Side-chain preferences of a nanobody against a RelE/ParE family toxin

The target is a bacterial RelE/ParE family toxin from a type II toxin-antitoxin system.

Target sequence: MKRVFKTRHFSRWARKSGLPDRALCHAIEEIEAGLIDADLGGGVVKKRVALPGRGKSGGARTLIATNYGNRWIFVFGFAKNVRANVSSRELEALQKLAEDLLRLNEAELQASTAQGSLEEMCHERSDI

Starting nanobody, numbered sequentially rather than by an antibody scheme: DVQLVESGGGLVQAGGSLRLSCAASGFTFSSYFMYWGRQAPGKGREWVSGIFPGGSLMAYASSVKGRFTISRDNAKNTLYLQMNNLKPEDTALYYCARSDVDVDGEISYYYWGQGTQVTVSS

The two are predicted to dock like this:
Amino acid sequence: MKRVFKTRHFSRWARKSGLPDRALCHAIEEIEAGLIDADLGGGVVKKRVALPGRGKSGGARTLIATNYGNRWIFVFGFAKNVRANVSSRELEALQKLAEDLLRLNEAELQASTAQGSLEEMCHERSDI
Amino acid sequence: DVQLVESGGGLVQAGGSLRLSCAASGFTFSSYFMYWGRQAPGKGREWVSGIFPGGSLMAYASSVKGRFTISRDNAKNTLYLQMNNLKPEDTALYYCARSDVDVDGEISYYYWGQGTQVTVSS
Repeated sequence: MKRVFKTRHFSRWARKSGLPDRALCHAIEEIEAGLIDADLGGGVVKKRVALPGRGKSGGARTLIATNYGNRWIFVFGFAKNVRANVSSRELEALQKLAEDLLRLNEAELQASTAQGSLEEMCHERSDI
Repeated sequence: DVQLVESGGGLVQAGGSLRLSCAASGFTFSSYFMYWGRQAPGKGREWVSGIFPGGSLMAYASSVKGRFTISRDNAKNTLYLQMNNLKPEDTALYYCARSDVDVDGEISYYYWGQGTQVTVSS
């Protein structure tokens, strides 16, 4: 069963950007169906998500740490009208972060969510 | 006129601690991703740790995770690296850097300081 999270950094950015969890959860389903914008390597995937309002000209770029299976973590986001891309050193940092996040065991995940450094989301069907 | 000036290096015994500082000037420090790198004698530059604007998103090389802590004080335009449980293999010239991309987002470039030497004796 897949589990989806946001980092504290991403949660703050998404809130300021008005980006609802439902849109983020849909983006994960699109990636699972093969609708990906780029695989940047090192467990980092780039996915565009429409921002609320006049989304025709603007959109969010989200960077997601994932093993393409049971773990998905939104780590970084930016709007196209603010910057065109991340630098190579930023990407390297995000890839190292992705490696660490994907290696967390269950106890470490639970500790991170309790501390607020991760926030779990996309609770589709927890008791079937 | 971007300037990055590192300090806080020195000679320390294995297991010891040091705190490096990097004083930044000539740019809006709080707006940039900043990182520490190091270069051991006869080796290429190794990325050590980076920190995003806002200071709540950080990453570390596997070799220093759990021992080193990066932080920033945007009011003082200063980047820090707290190094604990130092090992002889941490011996290197440590430098701080600012990373940028061009206007099209295709080419990365960066500015770095002269570095501060850290020597860990066994």

All structures and outcomes described here are computed predictions, and none rests on a binding measurement.

Trial 1. Pro53Asn, in the binder's CDR2, is predicted to be severely damaging relative to the starting design. Pro53 only grazes target His9, and the variant cannot be placed reliably on the toxin. So faint a contact hardly explains the loss, although the rigid proline ring may help to shape the loop.

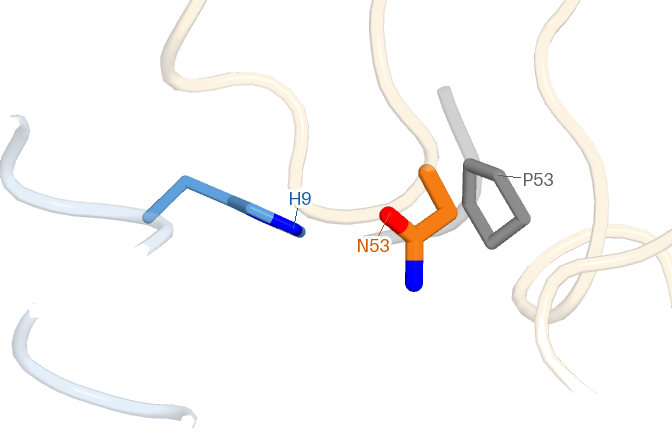
Pro53Asn beside target His9, with the old side chain in gray, the new one in orange and the target in blue. Here and below, any dashes link polar atoms that lie close in one sampled model; the text goes by what most predictions agree on, which may be fewer bonds.

Trial 2. Phe33Tyr in CDR1, together with Gly105Thr in CDR3, is expected to hurt. Phe33 rests against the target helix at Arg89, Glu90 and Ala93, while the Gly105 backbone hydrogen-bonds to target Asn85. Both replacements add bulk and a hydroxyl, but the modelled complex is uncertain and neither can be singled out.

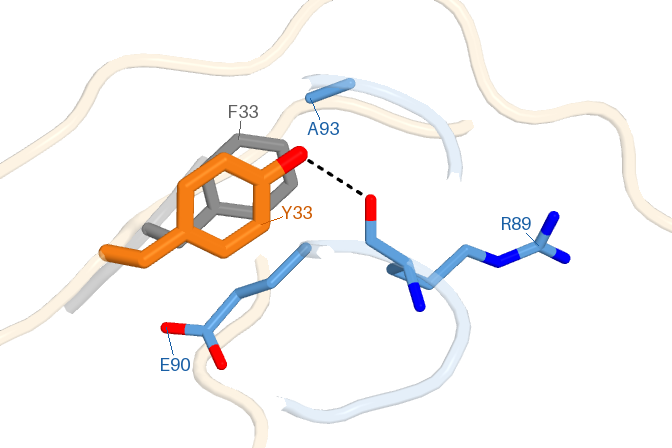
Phe33Tyr with target Arg89, Glu90 and Ala93.

Trial 3. The CDR3 pair Ser99Arg and Ser108Pro is predicted to do serious damage. Ser99 originally hydrogen-bonds to target Ser87, and Ser108 to both the side chain and backbone of target Ser88. No dependable arrangement emerges afterwards. Arginine may be too long for this site, and proline lacks both a hydroxyl and a backbone NH, so either could be responsible.

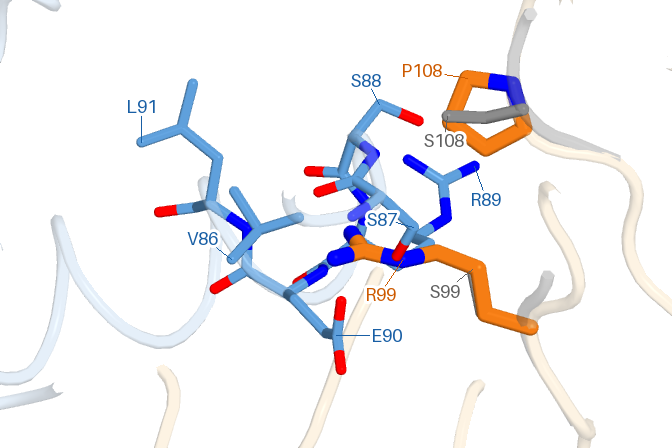
Ser99Arg and Ser108Pro laid onto the earlier design's pose, beside target Val86 through Leu91.

Trial 4. On its own, Gly105Tyr is expected to hurt greatly. The backbone hydrogen bond to target Asn85 can no longer be assessed, because the variant's placement is unreliable. As threonine here also belongs to a poorer design, this part of CDR3 plausibly needs the small size or flexibility of glycine.

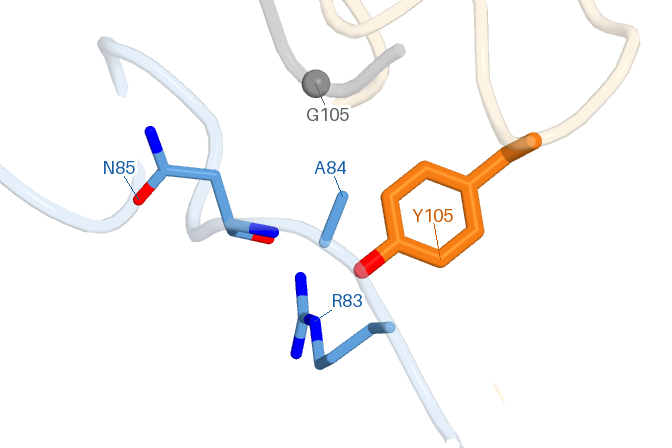
Gly105Tyr superimposed on the earlier design's pose, near target Arg83, Ala84 and Asn85.

Trial 5. Ser108Asp, in CDR3, is predicted to be highly advantageous, and the variant replaces the starting design as the current lead. Aspartate keeps the hydrogen bonds to the side chain and backbone of target Ser88 and also packs against that residue. Ser88 lies where a loop enters a helix. The first turn of a helix offers free backbone NH groups, which probably suit a carboxylate better than a neutral hydroxyl.

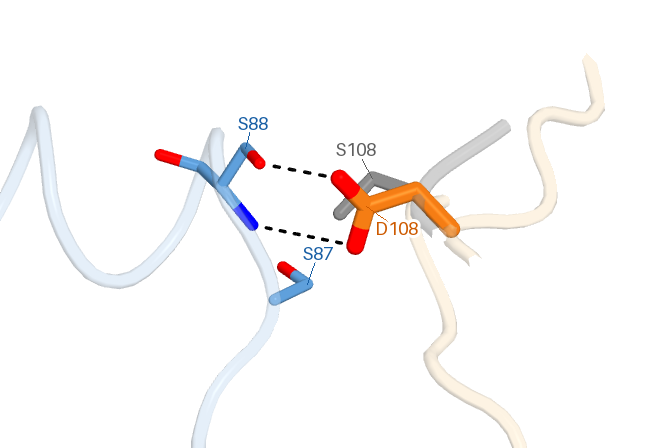
Ser108Asp with target Ser87 and Ser88.

Trial 6. Combining Gly54Pro in CDR2 with Tyr110Glu in CDR3 is expected to help, and both edits join Asp108 in the current lead. Gly54 has no persistent partner, whereas proline lightly brushes target His9 and may stiffen the loop. Tyr110 lies against target Arg89, and glutamate forms a salt bridge with it. Charge pairing is an attractive explanation, but this trial does not separate the two contributions.

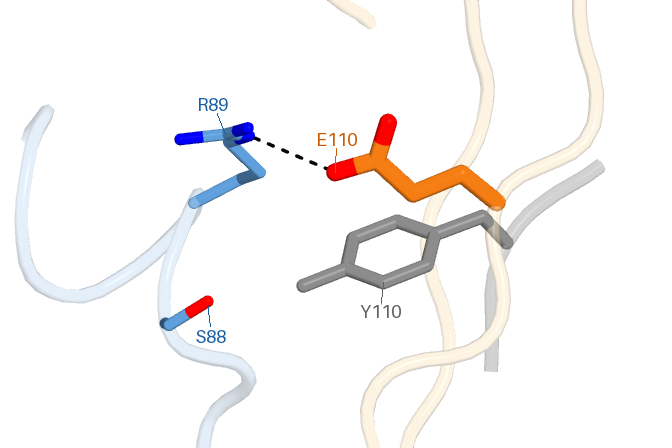
Tyr110Glu with target Ser88 and Arg89.

Trial 7. For Phe33Arg in CDR1 with Phe52Glu in CDR2, the prediction is severe damage. In the current lead both rings cover target Glu90 and Ala93, with Phe33 also reaching target Arg89 and Phe52 reaching target Phe76 and Leu94. The variant yields no trustworthy complex. Burying charged groups in place of these rings would probably cost both hydration and nonpolar packing.

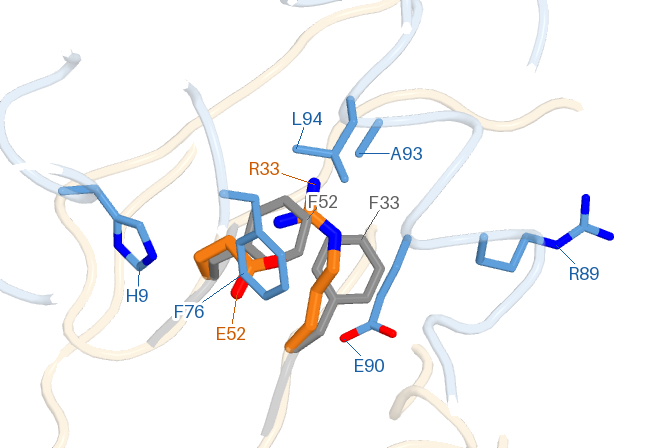
Phe33Arg and Phe52Glu laid onto the earlier design's pose, with target Phe76, Arg89, Glu90, Ala93 and Leu94.

Trial 8. Leu57Phe, in CDR2, is expected to hurt substantially. Leucine sits against target His9 and Leu97, and phenylalanine retains both while extending to target Phe76 and Leu94. These contacts do not explain the decline. One possibility is that the larger, flatter side chain fits awkwardly on a patch already partly occupied by binder Phe52.

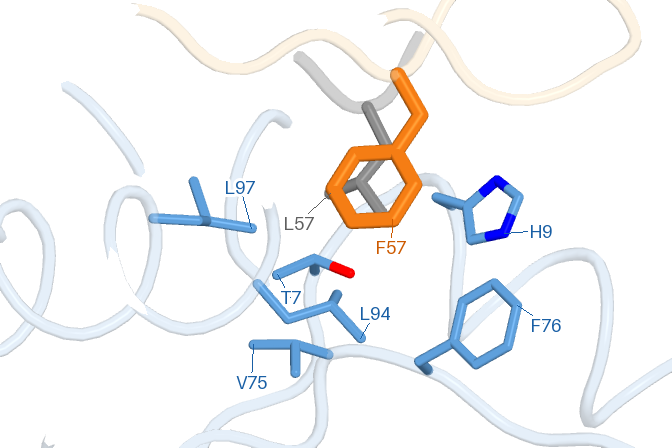
Leu57Phe among target His9, Phe76, Leu94 and Leu97.

Trial 9. Phe52His and Ser99Tyr are together predicted to be very damaging. Phe52 normally meets target Phe76, Glu90, Ala93 and Leu94, while Ser99 bonds to target Ser87 and touches target Arg89. The new contacts are too uncertain to describe. Histidine may be too polar for the first site, or tyrosine too large for the second.

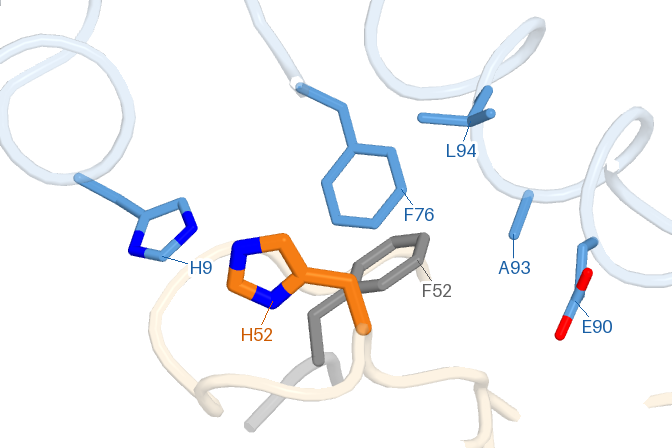
Phe52His with target Phe76, Glu90, Ala93 and Leu94.

Trial 10. Taken alone, Phe33Arg is expected to hurt badly. The nanobody adopts a different pose, in which position 33 leaves target Arg89, Glu90 and Ala93 and forms salt bridges with target Glu99 and Asp100. A positive charge may be unwelcome beside Arg89, and the new ion pairs apparently do not compensate for abandoning the original arrangement.

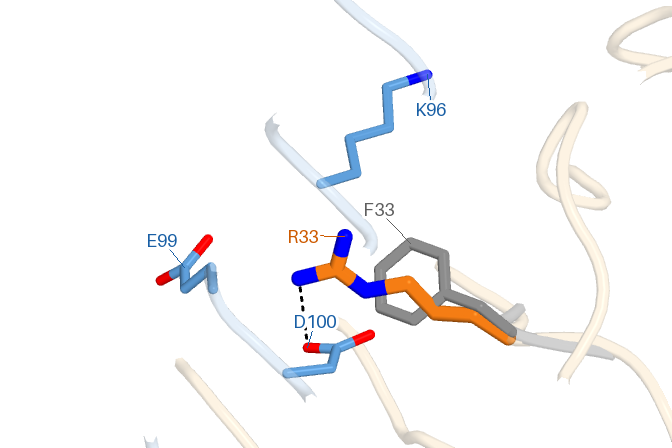
Phe33Arg with the old binder laid onto the new pose, near target Lys96, Glu99 and Asp100.

Trial 11. Phe33Tyr, now paired with Val101Leu in CDR3, is predicted to be tolerated, with no clear gain, so the current lead stands. Tyrosine covers target Arg89, Glu90 and Ala93 as phenylalanine does. Leucine keeps valine's contact with target Ser87 and spreads along the loop to Asn85 and Val86. Unless the edits offset each other, either ring serves at position 33. That points toward Gly105Thr as the liability in trial 2, although the backgrounds differ.

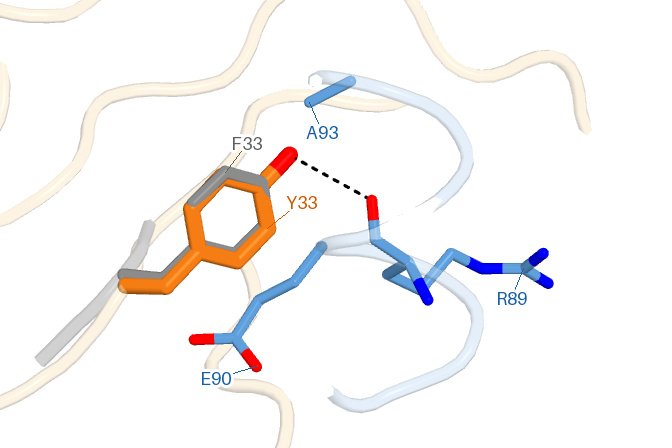
Phe33Tyr beside target Arg89, Glu90 and Ala93.

Trial 12. The CDR2 edits Phe52Thr and Ser56Leu are expected to hurt severely. Beforehand, Ser56 scarcely reaches target His9, whereas Phe52 spans target Phe76, Glu90, Ala93 and Leu94; afterwards, no convincing pose is found. Threonine seems too small to replace the ring, though a penalty from the leucine cannot be excluded.

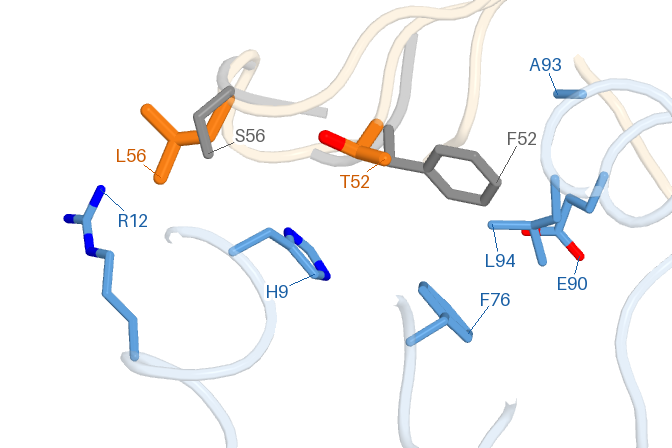
Phe52Thr and Ser56Leu overlaid on the earlier design's pose, with target His9, Arg12, Phe76 and Leu94.

Trial 13. Ser56Asp is predicted to be advantageous and is carried into the current lead. Where serine makes only glancing contact with target His9, aspartate packs against it, hydrogen-bonds to it and forms a salt bridge with target Arg12. These two target residues lie about a helical turn apart, which appears to let one short acidic side chain engage both.

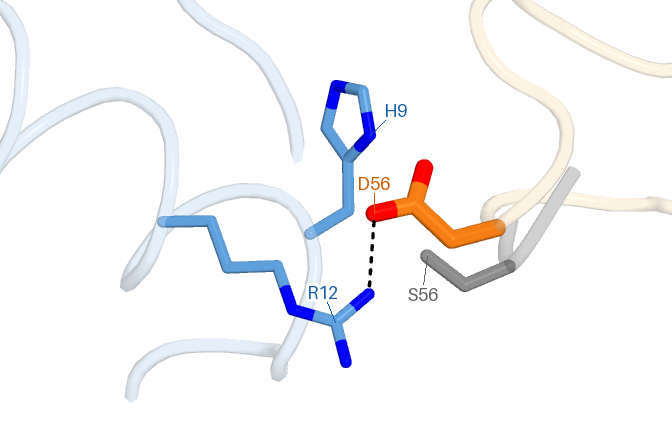
Ser56Asp with target His9 and Arg12.

Trial 14. With Phe33Lys, heavy damage is predicted. The ring that covers target Arg89, Glu90 and Ala93 is gone, and the binder's position becomes uncertain. Lysine and arginine both fare poorly here despite the nearby Glu90, suggesting that this site calls for an aromatic surface more than a complementary charge.

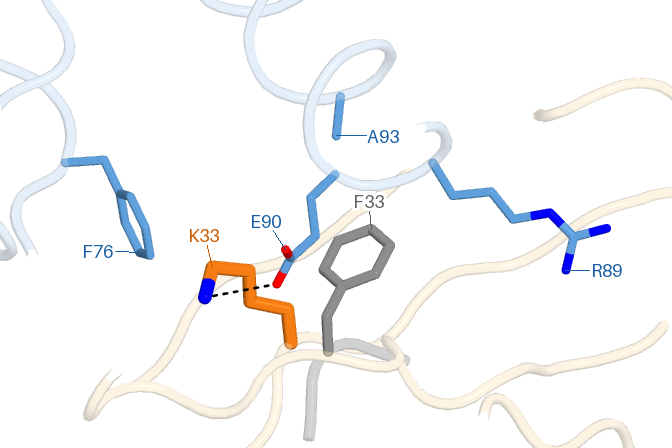
Phe33Lys with target Phe76, Arg89, Glu90 and Ala93.

Trial 15. Ser99Gly is expected to hurt considerably. Serine's hydrogen bond to target Ser87 and its packing against target Arg89 disappear, and glycine makes no lasting contact. Binder Asp108 also loses its hydrogen bonds and packing with target Ser88. The small serine therefore seems to support a wider CDR3 network, perhaps by holding the loop in place.

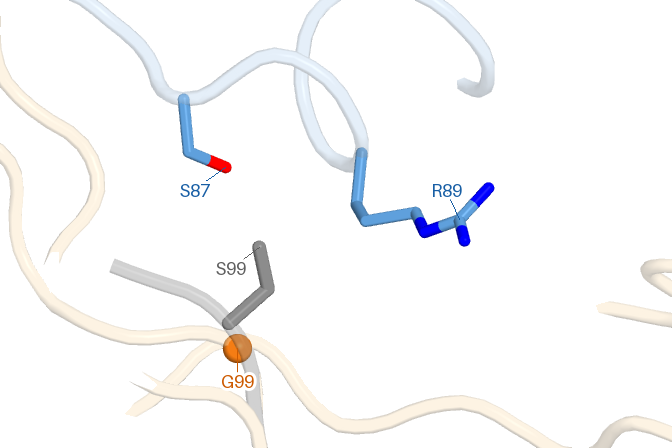
Ser99Gly with target Ser87 and Arg89.

Trial 16. Val101Asn is predicted to be essentially neutral and is not retained. Asparagine preserves valine's packing against target Ser87 and adds hydrogen bonds to the backbone of target Asn85 and Val86, while binder Glu110 ceases to pack against target Arg89. Gain and loss may cancel, or the new bonds may merely replace bonds to water.

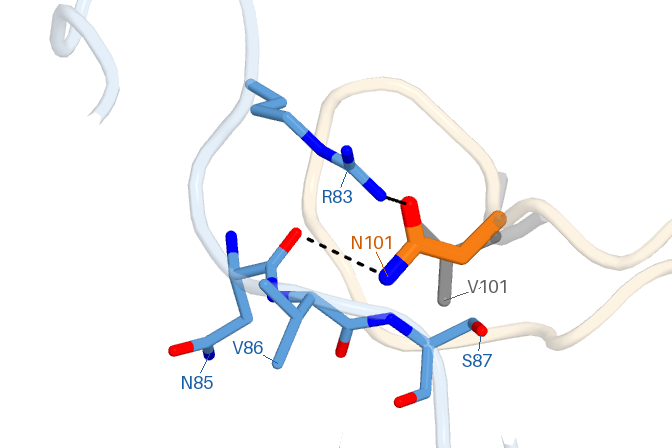
Val101Asn with target Asn85, Val86 and Ser87.

Trial 17. Leu57Phe, repeated now that the current lead carries Asp56, is expected to hurt. The ring keeps leucine's contacts with target His9 and Leu97 and adds target Val75 and Leu94, but binder Asp56 loses its hydrogen bond and packing with His9. That loss cannot be the whole reason, since the edit is also damaging alongside Ser56 in trial 8. A poor steric fit would account for both results.

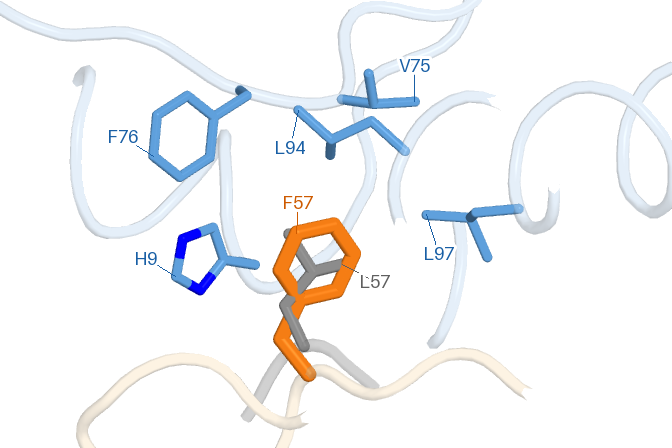
Leu57Phe with target His9, Val75, Leu94 and Leu97.

Trial 18. Leu57Phe combined with Glu110Met is predicted to be strongly damaging. Phenylalanine adds target Leu94 to leucine's His9 and Leu97 contacts, and binder Asp56 again disengages from His9. Methionine still lies against target Arg89 but cannot form glutamate's salt bridge. The decline is larger than with Leu57Phe alone in trial 17, which suggests that the charge at position 110 matters.

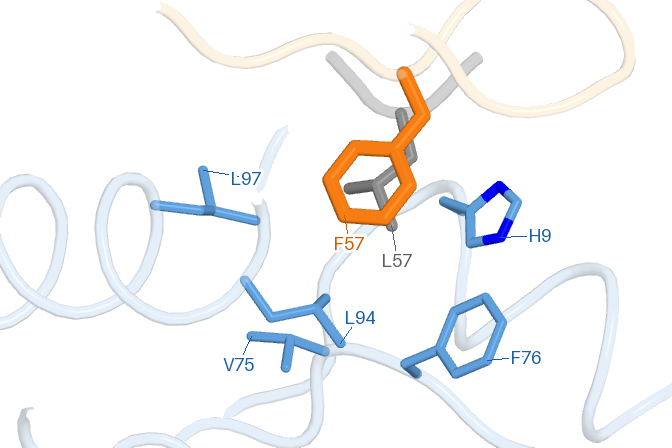
Leu57Phe beside target His9, Phe76, Leu94 and Leu97.

The best design overall is that of trial 13, which carries Gly54Pro, Ser56Asp, Ser108Asp and Tyr110Glu and is predicted to be far better than the start.

Final sequence: DVQLVESGGGLVQAGGSLRLSCAASGFTFSSYFMYWGRQAPGKGREWVSGIFPPGDLMAYASSVKGRFTISRDNAKNTLYLQMNNLKPEDTALYYCARSDVDVDGEIDYEYWGQGTQVTVSS

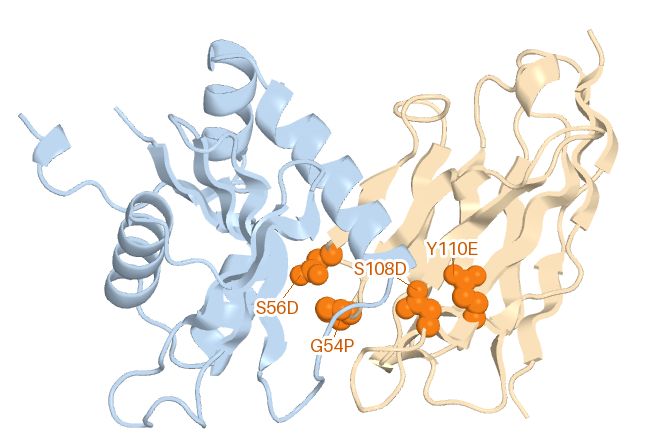
The whole final complex, with the target in pale blue, the binder in pale orange and side chains that differ from the start as orange spheres.

Against this toxin, the predictions favor a nonpolar center bordered by well-placed acidic side chains. Binder Phe33 and Phe52 cover the target helix from Arg89 to Leu94, with Phe52 also meeting target Phe76, and Leu57 fits against target His9 and Leu97. Position 33 appears to need an aromatic ring, and position 57 prefers leucine to phenylalanine. Phe52 seems worth keeping, although it is only ever replaced alongside another edit. Binder Tyr35, Trp47 and Ala59 extend the packing along the helix, and Lys65 pairs with target Asp100, but none of these is varied.

Around that center, the favored binder residues are Asp56 facing target His9 and Arg12, Asp108 at target Ser88, and Glu110 opposite target Arg89, with Ser99 supplying a small hydrogen-bonding partner for target Ser87. Binder position 101 appears permissive, and the separate value of Pro54 is unresolved. The predictions disfavor positive charge at binder position 33, removal of the Ser99 side chain, bulk at Gly105 and the exchange of Pro53 for asparagine. Additional contacts are not in themselves a predicted gain, particularly where they displace existing ones.